# Nanobody mutations against the glutaredoxin-like protein PA3033

A surface made of short hydrophobic side chains, stretches of backbone and scattered charges is awkward to grip: a binder has to cover the nonpolar parts without stranding polar groups away from water. The site considered here, on the glutaredoxin-like domain-containing protein PA3033 from Actinomycetota, poses that problem across a helix, a neighboring strand and nearby loops.

Target sequence: MLRRRPRPSSVVLLTRAGCTLCAAAEPVVARAAADAGVPLEVRDVDADPADRARWTDKVPVVLLDGVEHAYWQVDERVLRRALRV

Starting nanobody: QVQLQESGGGLVQSGGSLRLSCAASRNVDRIMIMGWYRQAPGNQRELVASIFDNGYTYYVDSVKGRFTISRDIAENTVYLQMNSLNPEDTAVYYCKGLLEVGGRPPPYWGKGTQVTVSS

The two are predicted to dock like this:
């Protein structure tokens, strides 16, 4: 039986200016993405009305290939496992 | 095919400055992620700073305000300006790049450059 372990190909961190939880999440996400070799985009949730409508109350949000992985608090161990590091 | 080469390391007194460079041995299509890592004897290699293809930069807390990562896309070179150095910054510094070269996915590591900060 072959085991498939595809790694996510993108990480997005949705943030907002002045967000203390976002500032705390950023180093965790950036470190994990860099170590995993997965591109990271830090995106202002307020820059796109659709993002704001969907996630304004959840920032910081980590999206892996566009799918919500975590919000508010980001556990580095869990994130690294999801990135297959 | 592609190699990363660090330069700029050396011995410096506490409070001093060094500028590290990391150059790709040839032109690459895209530098997707570049980072600086360091490893002191007996420790694991740790991320110090990174710069992503969209210009976003990250720094570990212990170097914020003292170190600056930057890049020269035309020269395929990434820099780490290290100011206000202290002995705890002593380590071998490595660059790591996720580089797009004819569809190659794996990251590349440099050979490392020694930084020694004397008291």
């Amino acid at each position: 039986m072959l085991r498939r372990r595809p790694r996510p190909s993108s990480v997005v961190l949705l943030t907002r200016a002045g967000c203390t939880l976002c500032a705390a999440a950023e180093p965790v996400v950036a470190r994990a993405a860099a170590d995993a070799g997965v591109p990271l985009e830090v995106r202002d949730v307020d820059a796109d009305p659709a993002d704001r409508a969907r996630w304004t109350d959840k920032v910081p949000v980590v999206l892996l290939d566009g799918v919500e992985h975590a919000y508010w608090q980001v556990d580095e161990r869990v994130l690294r496992r999801a990135l297959r590091v | 095919q592609v190699q990363l080469q660090e330069s700029g390391g050396g011995l410096v007194q506490s409070g001093g400055s060094l500028r590290l460079s990391c150059a790709a041995s040839r032109n690459v299509d895209r530098i997707m992620i570049m980072g600086w890592y360091r490893q002191a004897p007996g420790n694991q290699r740790e991320l110090v700073a990174s710069i992503f293809d969209n210009g976003y930069t990250y720094y570990v807390d212990s170097v914020k305000g003292r170190f600056t990562i930057s890049r020269d896309i035309a020269e395929n070179t990434v820099y780490l300006q290290m100011n206000s150095l202290n002995p705890e910054d002593t380590a071998v510094y490595y660059c790591k790049g996720l580089l797009e070269v004819g569809g190659r996915p794996p990251p590349y590591w440099g050979k490392g450059t020694q930084v020694t900060v004397s008291s």

All structures and binding outcomes described here are computed, and none comes from an experiment. Residues are numbered sequentially along each chain, not by an antibody scheme. Each mutant is compared with the working design, the best one up to that point. At first this is the starting nanobody, which has no reliable pose on the target.

## G102E

The CDR3 mutation G102E is predicted to be beneficial. The new glutamate makes no consistent contact with the target, so the interface does not explain the gain. Replacing a flexible glycine may limit the shapes the loop can take, but that is conjecture. The mutant becomes the working design.

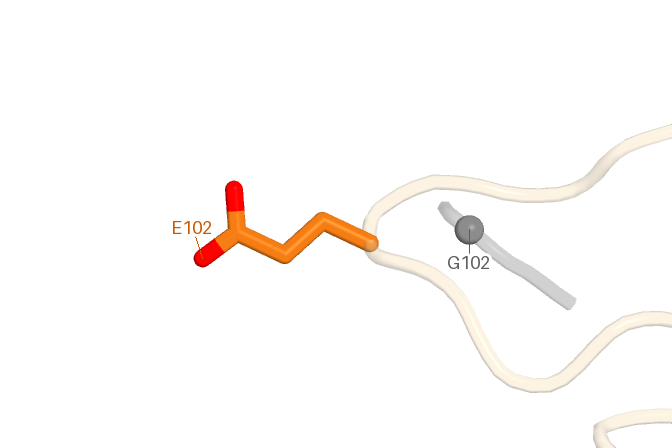
G102E, with the old binder laid onto the new pose, the old residue gray and the new one orange; target residues are blue in close-ups, but none is near enough to draw here. These views use one predicted model apiece and draw its polar contacts as dashes; only those that persist from model to model count as bonds in the text.

## F52W and Y58F

Together, the CDR2 mutations F52W and Y58F are expected to help greatly. The binder's F52 lies against target A33, A34, P39 and L40. Tryptophan keeps those contacts, reaches target A30 and hydrogen-bonds to the backbone of target V38, which its indole NH allows and a phenyl ring cannot do.

At binder position 58, either ring rests on target P27 and A30, but phenylalanine packs against target R31 where tyrosine hydrogen-bonds to it. This mutant cannot divide the credit between the mutations, and both are carried forward.

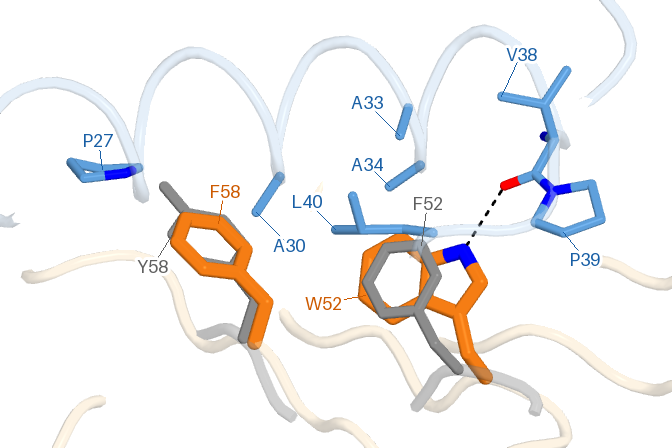
F52W and Y58F beside target P27, A30, A33, A34, V38, P39 and L40.

## F58Y

Restoring the tyrosine with F58Y is predicted to be strongly deleterious. The ring still meets target P27 and A30, but it loses its packing on R31 without recovering the earlier hydrogen bond. A plausible reading is that this part of the helix, including the carbon stem of the arginine, suits a nonpolar ring and accommodates a hydroxyl poorly. The reversal shows that F58 matters in its own right when W52 is present, and it stays.

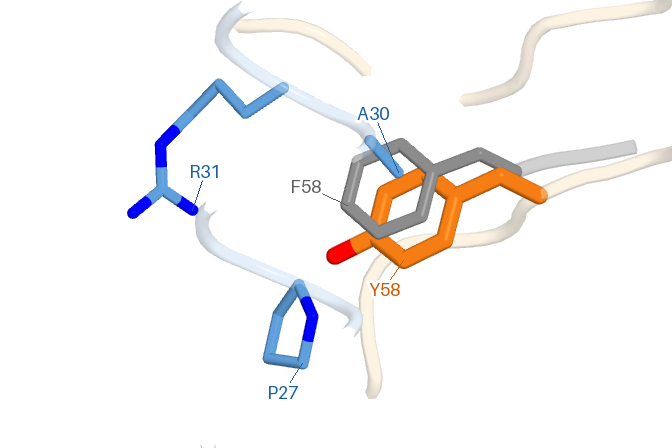
F58Y beside target P27, A30 and R31.

## Y56S and F58Y

Pairing Y56S with F58Y, both in CDR2, is expected to hurt badly. In the working design, Y56 spans the target's helix and strand, hydrogen-bonding to E26 and lying against L40 and V42, while F58 covers the helix. The mutant cannot be placed reliably. Serine is probably too short to span that gap, but F58Y is already very costly alone, so the share due to Y56S is unknown. Neither is kept.

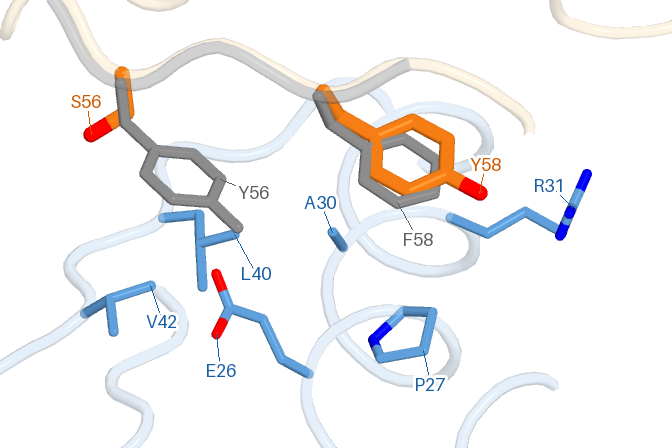
Y56S and F58Y laid onto the earlier design's pose, with target E26, P27, A30, R31, L40 and V42.

## W52Y and Y56F

The CDR2 mutant carrying W52Y and Y56F is predicted to be strongly deleterious. Both positions remain aromatic, yet no dependable pose emerges. The mutations remove the indole that bonds to the backbone of target V38 and the hydroxyl that bonds to target E26. Either loss could contribute, and the working design is unchanged.

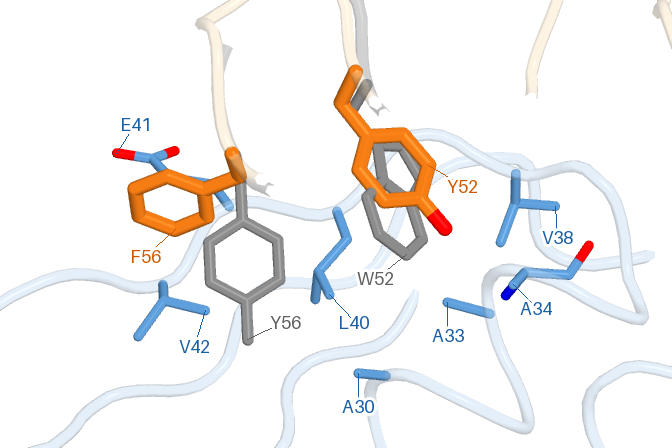
W52Y and Y56F laid onto the earlier design's pose, with target A30, A33, A34, V38, L40, E41 and V42.

## W52Y

On its own, W52Y is expected to hurt severely, and it is dropped. The binder again lacks a trustworthy pose, so Y56F is not needed to explain the previous result. Tryptophan covers the target's helix alanines, P39 and L40 while donating a hydrogen bond to the backbone. Tyrosine has a smaller ring with its donor at the far tip, and probably cannot do both jobs at once.

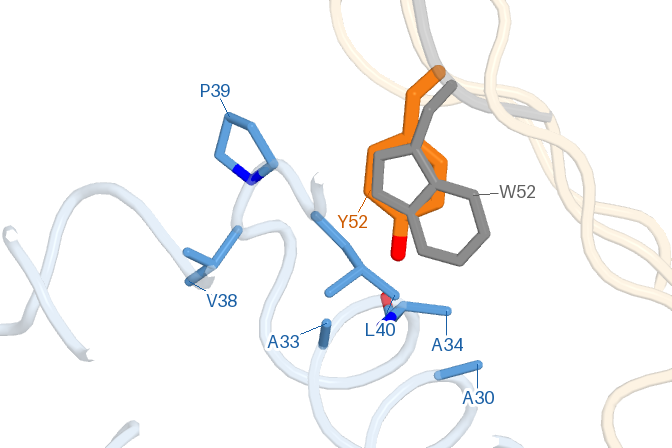
W52Y among target A30, A33, A34, V38, P39 and L40.

## L98V

Shortening a CDR3 side chain with L98V is expected to help. The binder's leucine rests against target G37, whereas valine only grazes it. Elsewhere, binder V101 gains contact with target P39, and W52 loses contact with target A30. The smaller, beta-branched residue may let CDR3 settle more comfortably, since the gain does not come with closer contact at position 98 itself. V98 joins the working design.

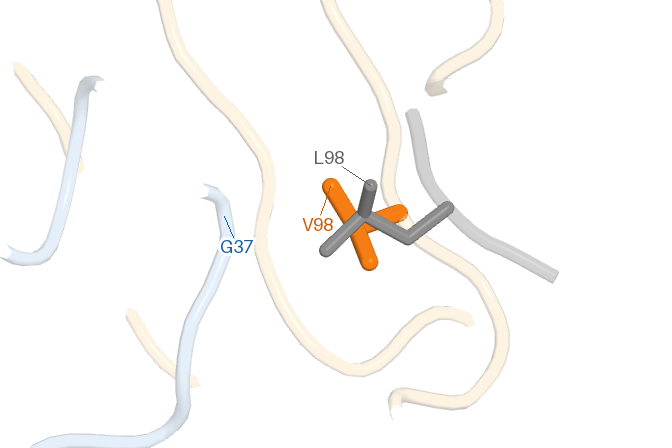
L98V next to target G37.

## N54Q and F58Y

The CDR2 combination of N54Q and F58Y is predicted to be deleterious. Binder N54 hydrogen-bonds to the backbone of target L40. Glutamine, one methylene longer, gives up that bond and lies against target E41. Y58 keeps the same packing partners as F58.

Binder I33 and V101 both leave target P39, and Y56 stops packing against target E26, although W52 regains target A30. The lost backbone bond is a reasonable suspect, but the presence of F58Y prevents a verdict on N54Q alone. Both are set aside.

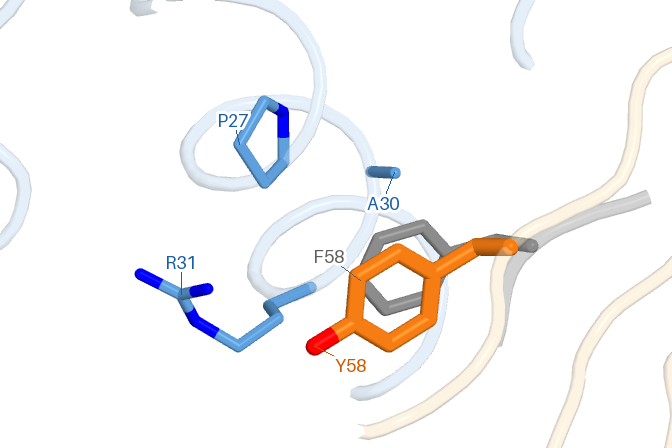
The F58Y mutation of this pair, with target P27, A30 and R31.

## S50F

Placing a large ring in CDR2 with S50F is expected to hurt. Serine only brushes target A34, while phenylalanine packs against it, and the binder's framework Y37 gains a hydrogen bond to that alanine's backbone. Meanwhile CDR3 loses the contact of V101 with target P39 and the backbone hydrogen bond from G103 to target R7. The bulk may shift how the binder sits, at a cost that outweighs the local gain. S50 stays.

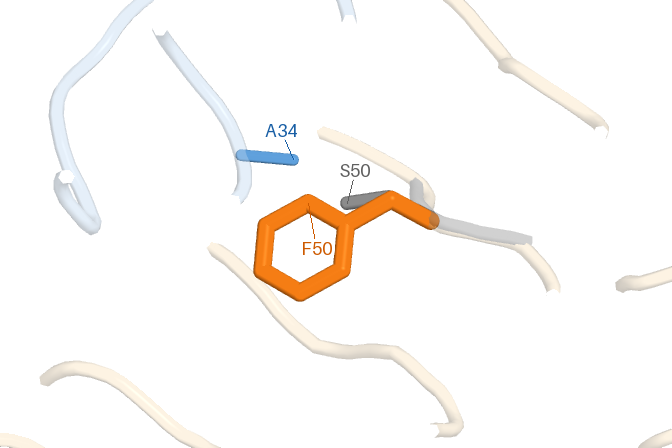
S50F next to target A34.

## W52I

In CDR2, W52I is predicted to be highly deleterious, and the mutant has no reliable pose. Isoleucine is hydrophobic, but it offers neither a broad face for the patch around target A33, A34, P39 and L40 nor a donor for the V38 backbone. Taken with W52Y, this suggests that hydrophobic or aromatic character alone is insufficient here. The working design keeps its tryptophan.

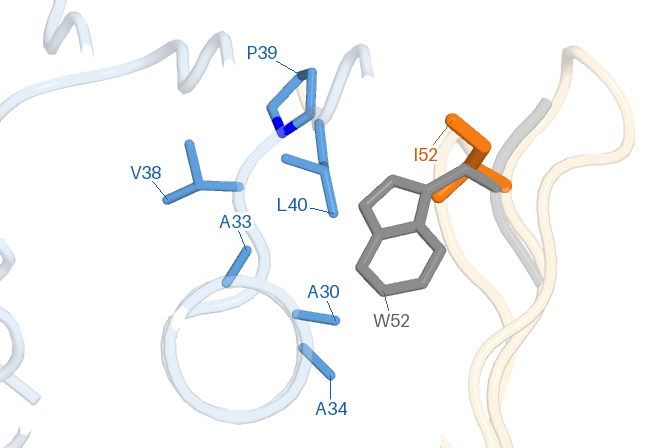
W52I laid onto the earlier design's pose, with target A30, A33, A34, V38, P39 and L40.

## G103N

The CDR3 mutation G103N is predicted to be neutral. Glycine and asparagine both hydrogen-bond to target R7 through their own backbone, which probably explains why adding this side chain changes so little. The working design retains G103.

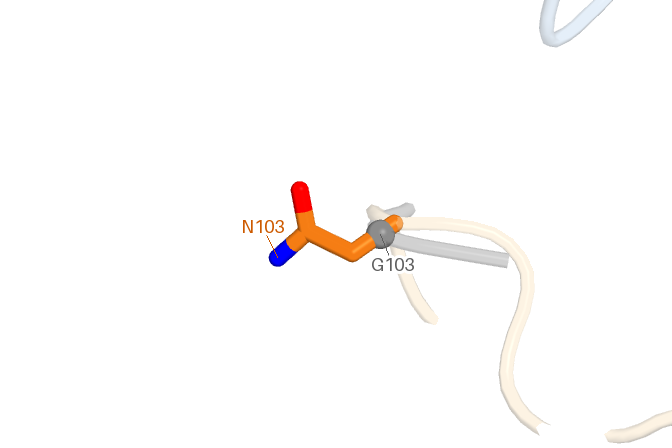
G103N, with no target residue near enough to draw.

## Y56H and V98Y

Combining Y56H in CDR2 with V98Y in CDR3 is expected to hurt a great deal. Histidine preserves the hydrogen bond to target E26 and the contact with V42, but no longer packs against E26 or L40. Tyrosine at binder position 98 reaches much farther than valine, lying on target A36 and G37 and bonding to the backbone of D35. Binder F58 loses target R31, while W52 regains target A30.

Thinner coverage of the strand, crowding at position 98 or both could be responsible. The new contacts evidently do not compensate, and neither mutation is adopted.

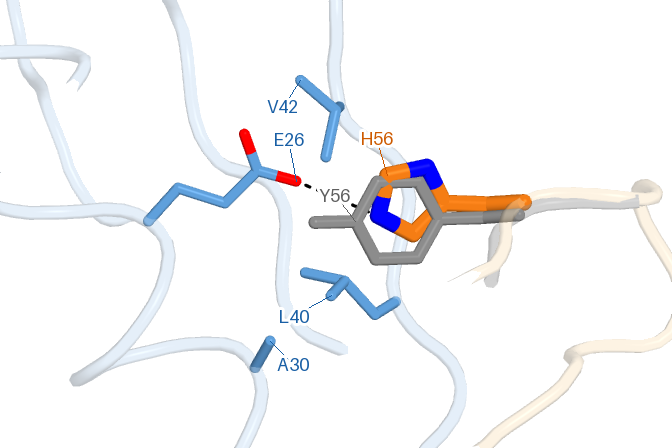
The Y56H mutation of this pair, with target E26, A30, L40 and V42.

## R104W

Exchanging charge for an aromatic ring in CDR3, R104W is predicted to be deleterious. Binder R104 sits near the like charge of target R7, which looks unfavorable in isolation. However, it also packs against target R7 and V38, bonds to R7 through its own backbone, and hydrogen-bonds to the backbones of target P8 and L83.

Tryptophan lies against target R7, P8, S9 and V38 but makes none of those bonds. The neighboring G103 loses its bond to R7 too, and binder M32 replaces I33 on target P39. The polar network seems worth more than relief from the repulsion, so R104 remains.

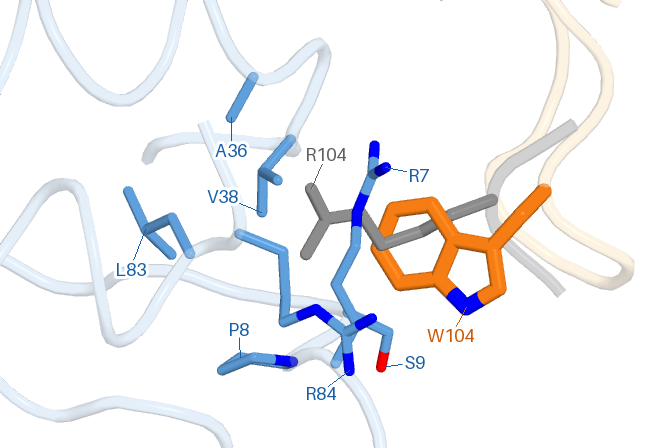
R104W among target R7, P8, S9, A36, V38, L83 and R84.

## N54T

The single CDR2 mutation N54T is expected to hurt. Threonine makes only glancing contact with target L40 and loses the asparagine's hydrogen bond to its backbone, while binder I33 comes away from target P39. Glutamine also misses this bond, which suggests that it takes an amide at the reach of asparagine. N54 is retained.

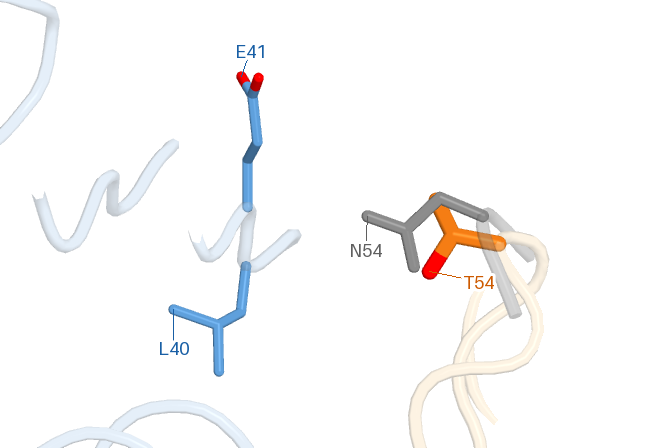
N54T beside target L40 and E41.

## S50G

Removing a CDR2 side chain with S50G is predicted to be deleterious. The light touch on target A34 disappears, and binder M32 replaces I33 on target P39. As with S50F, binder Y37 gains a bond to the A34 backbone while V101 and G103 lose their target contacts. Since both a larger and a smaller residue fare worse, serine may support the local shape of the binder in a way its slight target contact does not reveal. It stays.

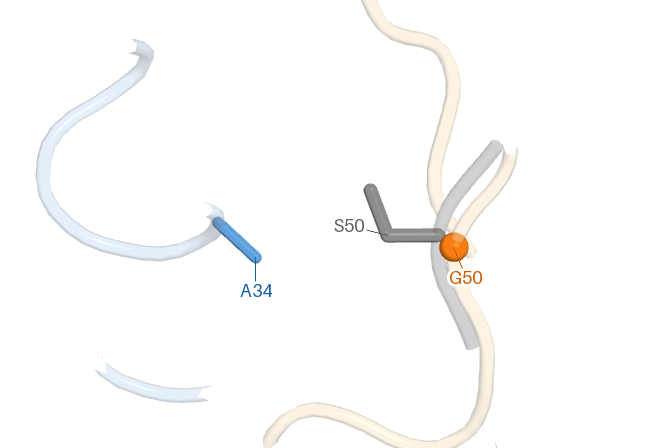
S50G next to target A34.

## I33L and Y56R

Taken together, I33L in CDR1 and Y56R in CDR2 are expected to make little difference. Arginine forms a salt bridge with target E26 and still lies along L40 and V42, echoing tyrosine's polar tip and nonpolar body. Leucine keeps target G37 but trades V38 and P39 for A34, and binder M32 takes up the vacated contacts. W52 regains target A30, while V101 and G103 lose their hold on target P39 and R7.

Arginine looks like a workable alternative in this pairing, although opposing effects of the mutations could be cancelling. Neither is carried forward.

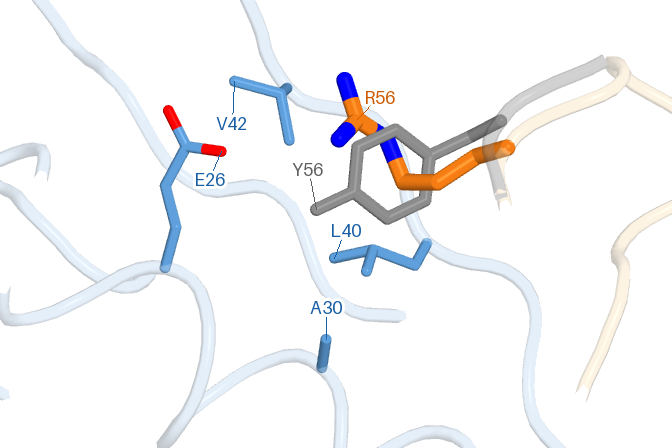
The Y56R mutation of this pair, with target E26, A30, L40 and V42.

## F58W

Enlarging a CDR2 ring with F58W is expected to hurt. Tryptophan still rests on target A30 and R31, but a hydrogen bond to the backbone of P27 replaces packing on that proline. Binder L47 loses target A34, and I33 and V101 lose target P39, while M32 gains P39 and Y56 gains target A30. Both tyrosine and tryptophan add size and a polar group, so this spot appears to prefer a plain phenyl ring. F58 is kept.

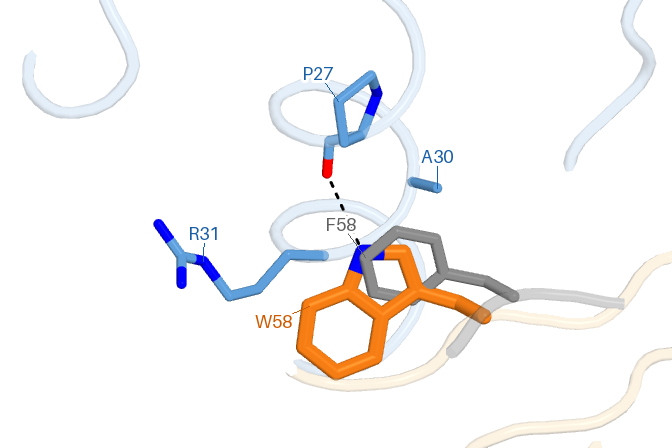
F58W beside target P27, A30 and R31.

## V101L

In CDR3, V101L is predicted to be neutral and is not adopted. Valine touches target P39, whereas leucine has no lasting target contact. Binder M32 replaces I33 on P39, R104 gains target S9, and G103 loses its bond to target R7. These peripheral contacts seem exchangeable, so their loss alone is a weak explanation for the poorer mutants above.

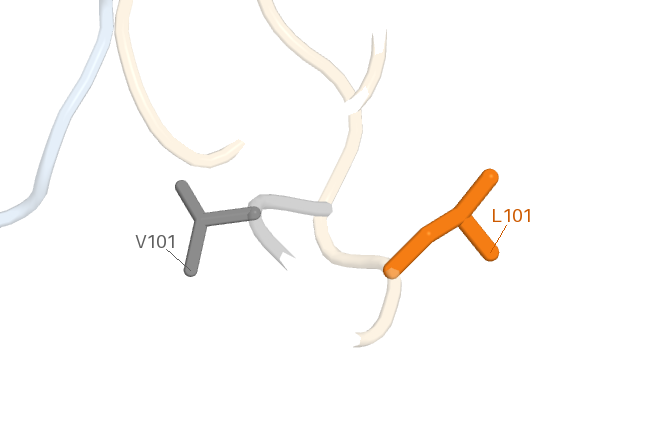
V101L, with the old binder laid onto the new pose and no target residue near enough to draw.

## The design with F52W, Y58F, L98V and G102E

The best design overall carries these four mutations. It is predicted to be far better than the starting nanobody, and its interface is modelled with confidence.

Final sequence: QVQLQESGGGLVQSGGSLRLSCAASRNVDRIMIMGWYRQAPGNQRELVASIWDNGYTFYVDSVKGRFTISRDIAENTVYLQMNSLNPEDTAVYYCKGVLEVEGRPPPYWGKGTQVTVSS

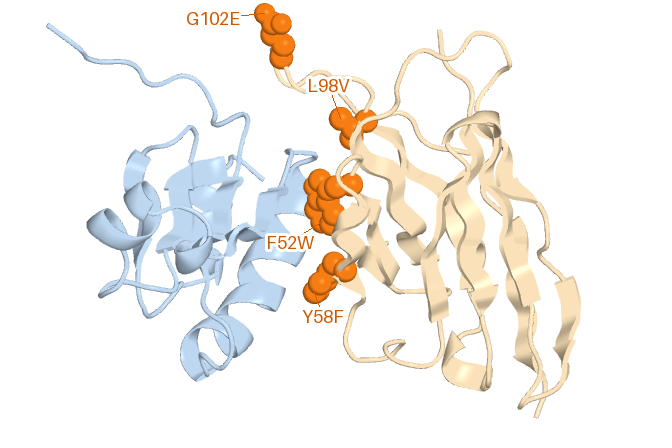
The whole final complex, with the target pale blue, the binder pale orange and the side chains changed by F52W, Y58F, L98V and G102E as orange spheres.

## What this target wants from a binder

The predictions favor a CDR2 that covers the nonpolar surface between helix and strand while hydrogen-bonding to the target's backbone. Tryptophan at binder position 52 does both, and asparagine at 54 adds a bond to the backbone of target L40. Phenylalanine at 58 suits the helix surface at target P27, A30 and R31. Position 56 appears to call for a long side chain that covers target L40 and V42 and offers a polar tip to E26, though it is never mutated alone.

In CDR3, the predictions prefer compact valine to leucine at 98, arginine to tryptophan at 104, and glutamate to glycine at 102, the last for reasons the contacts leave open. Binder positions 101 and 103 tolerate the substitutions tried. Further support comes from binder I33 on the target's G37 to P39 loop, and from Y37, L47 and K96 along the target helix, although these last three are untested.

The changes to avoid, on these predictions, are tyrosine or isoleucine at 52, a larger or more polar ring at 58, and phenylalanine or glycine in place of S50. Giving up the bonds that N54 and R104 make to the target's backbone is also disfavored, even where new packing takes their place.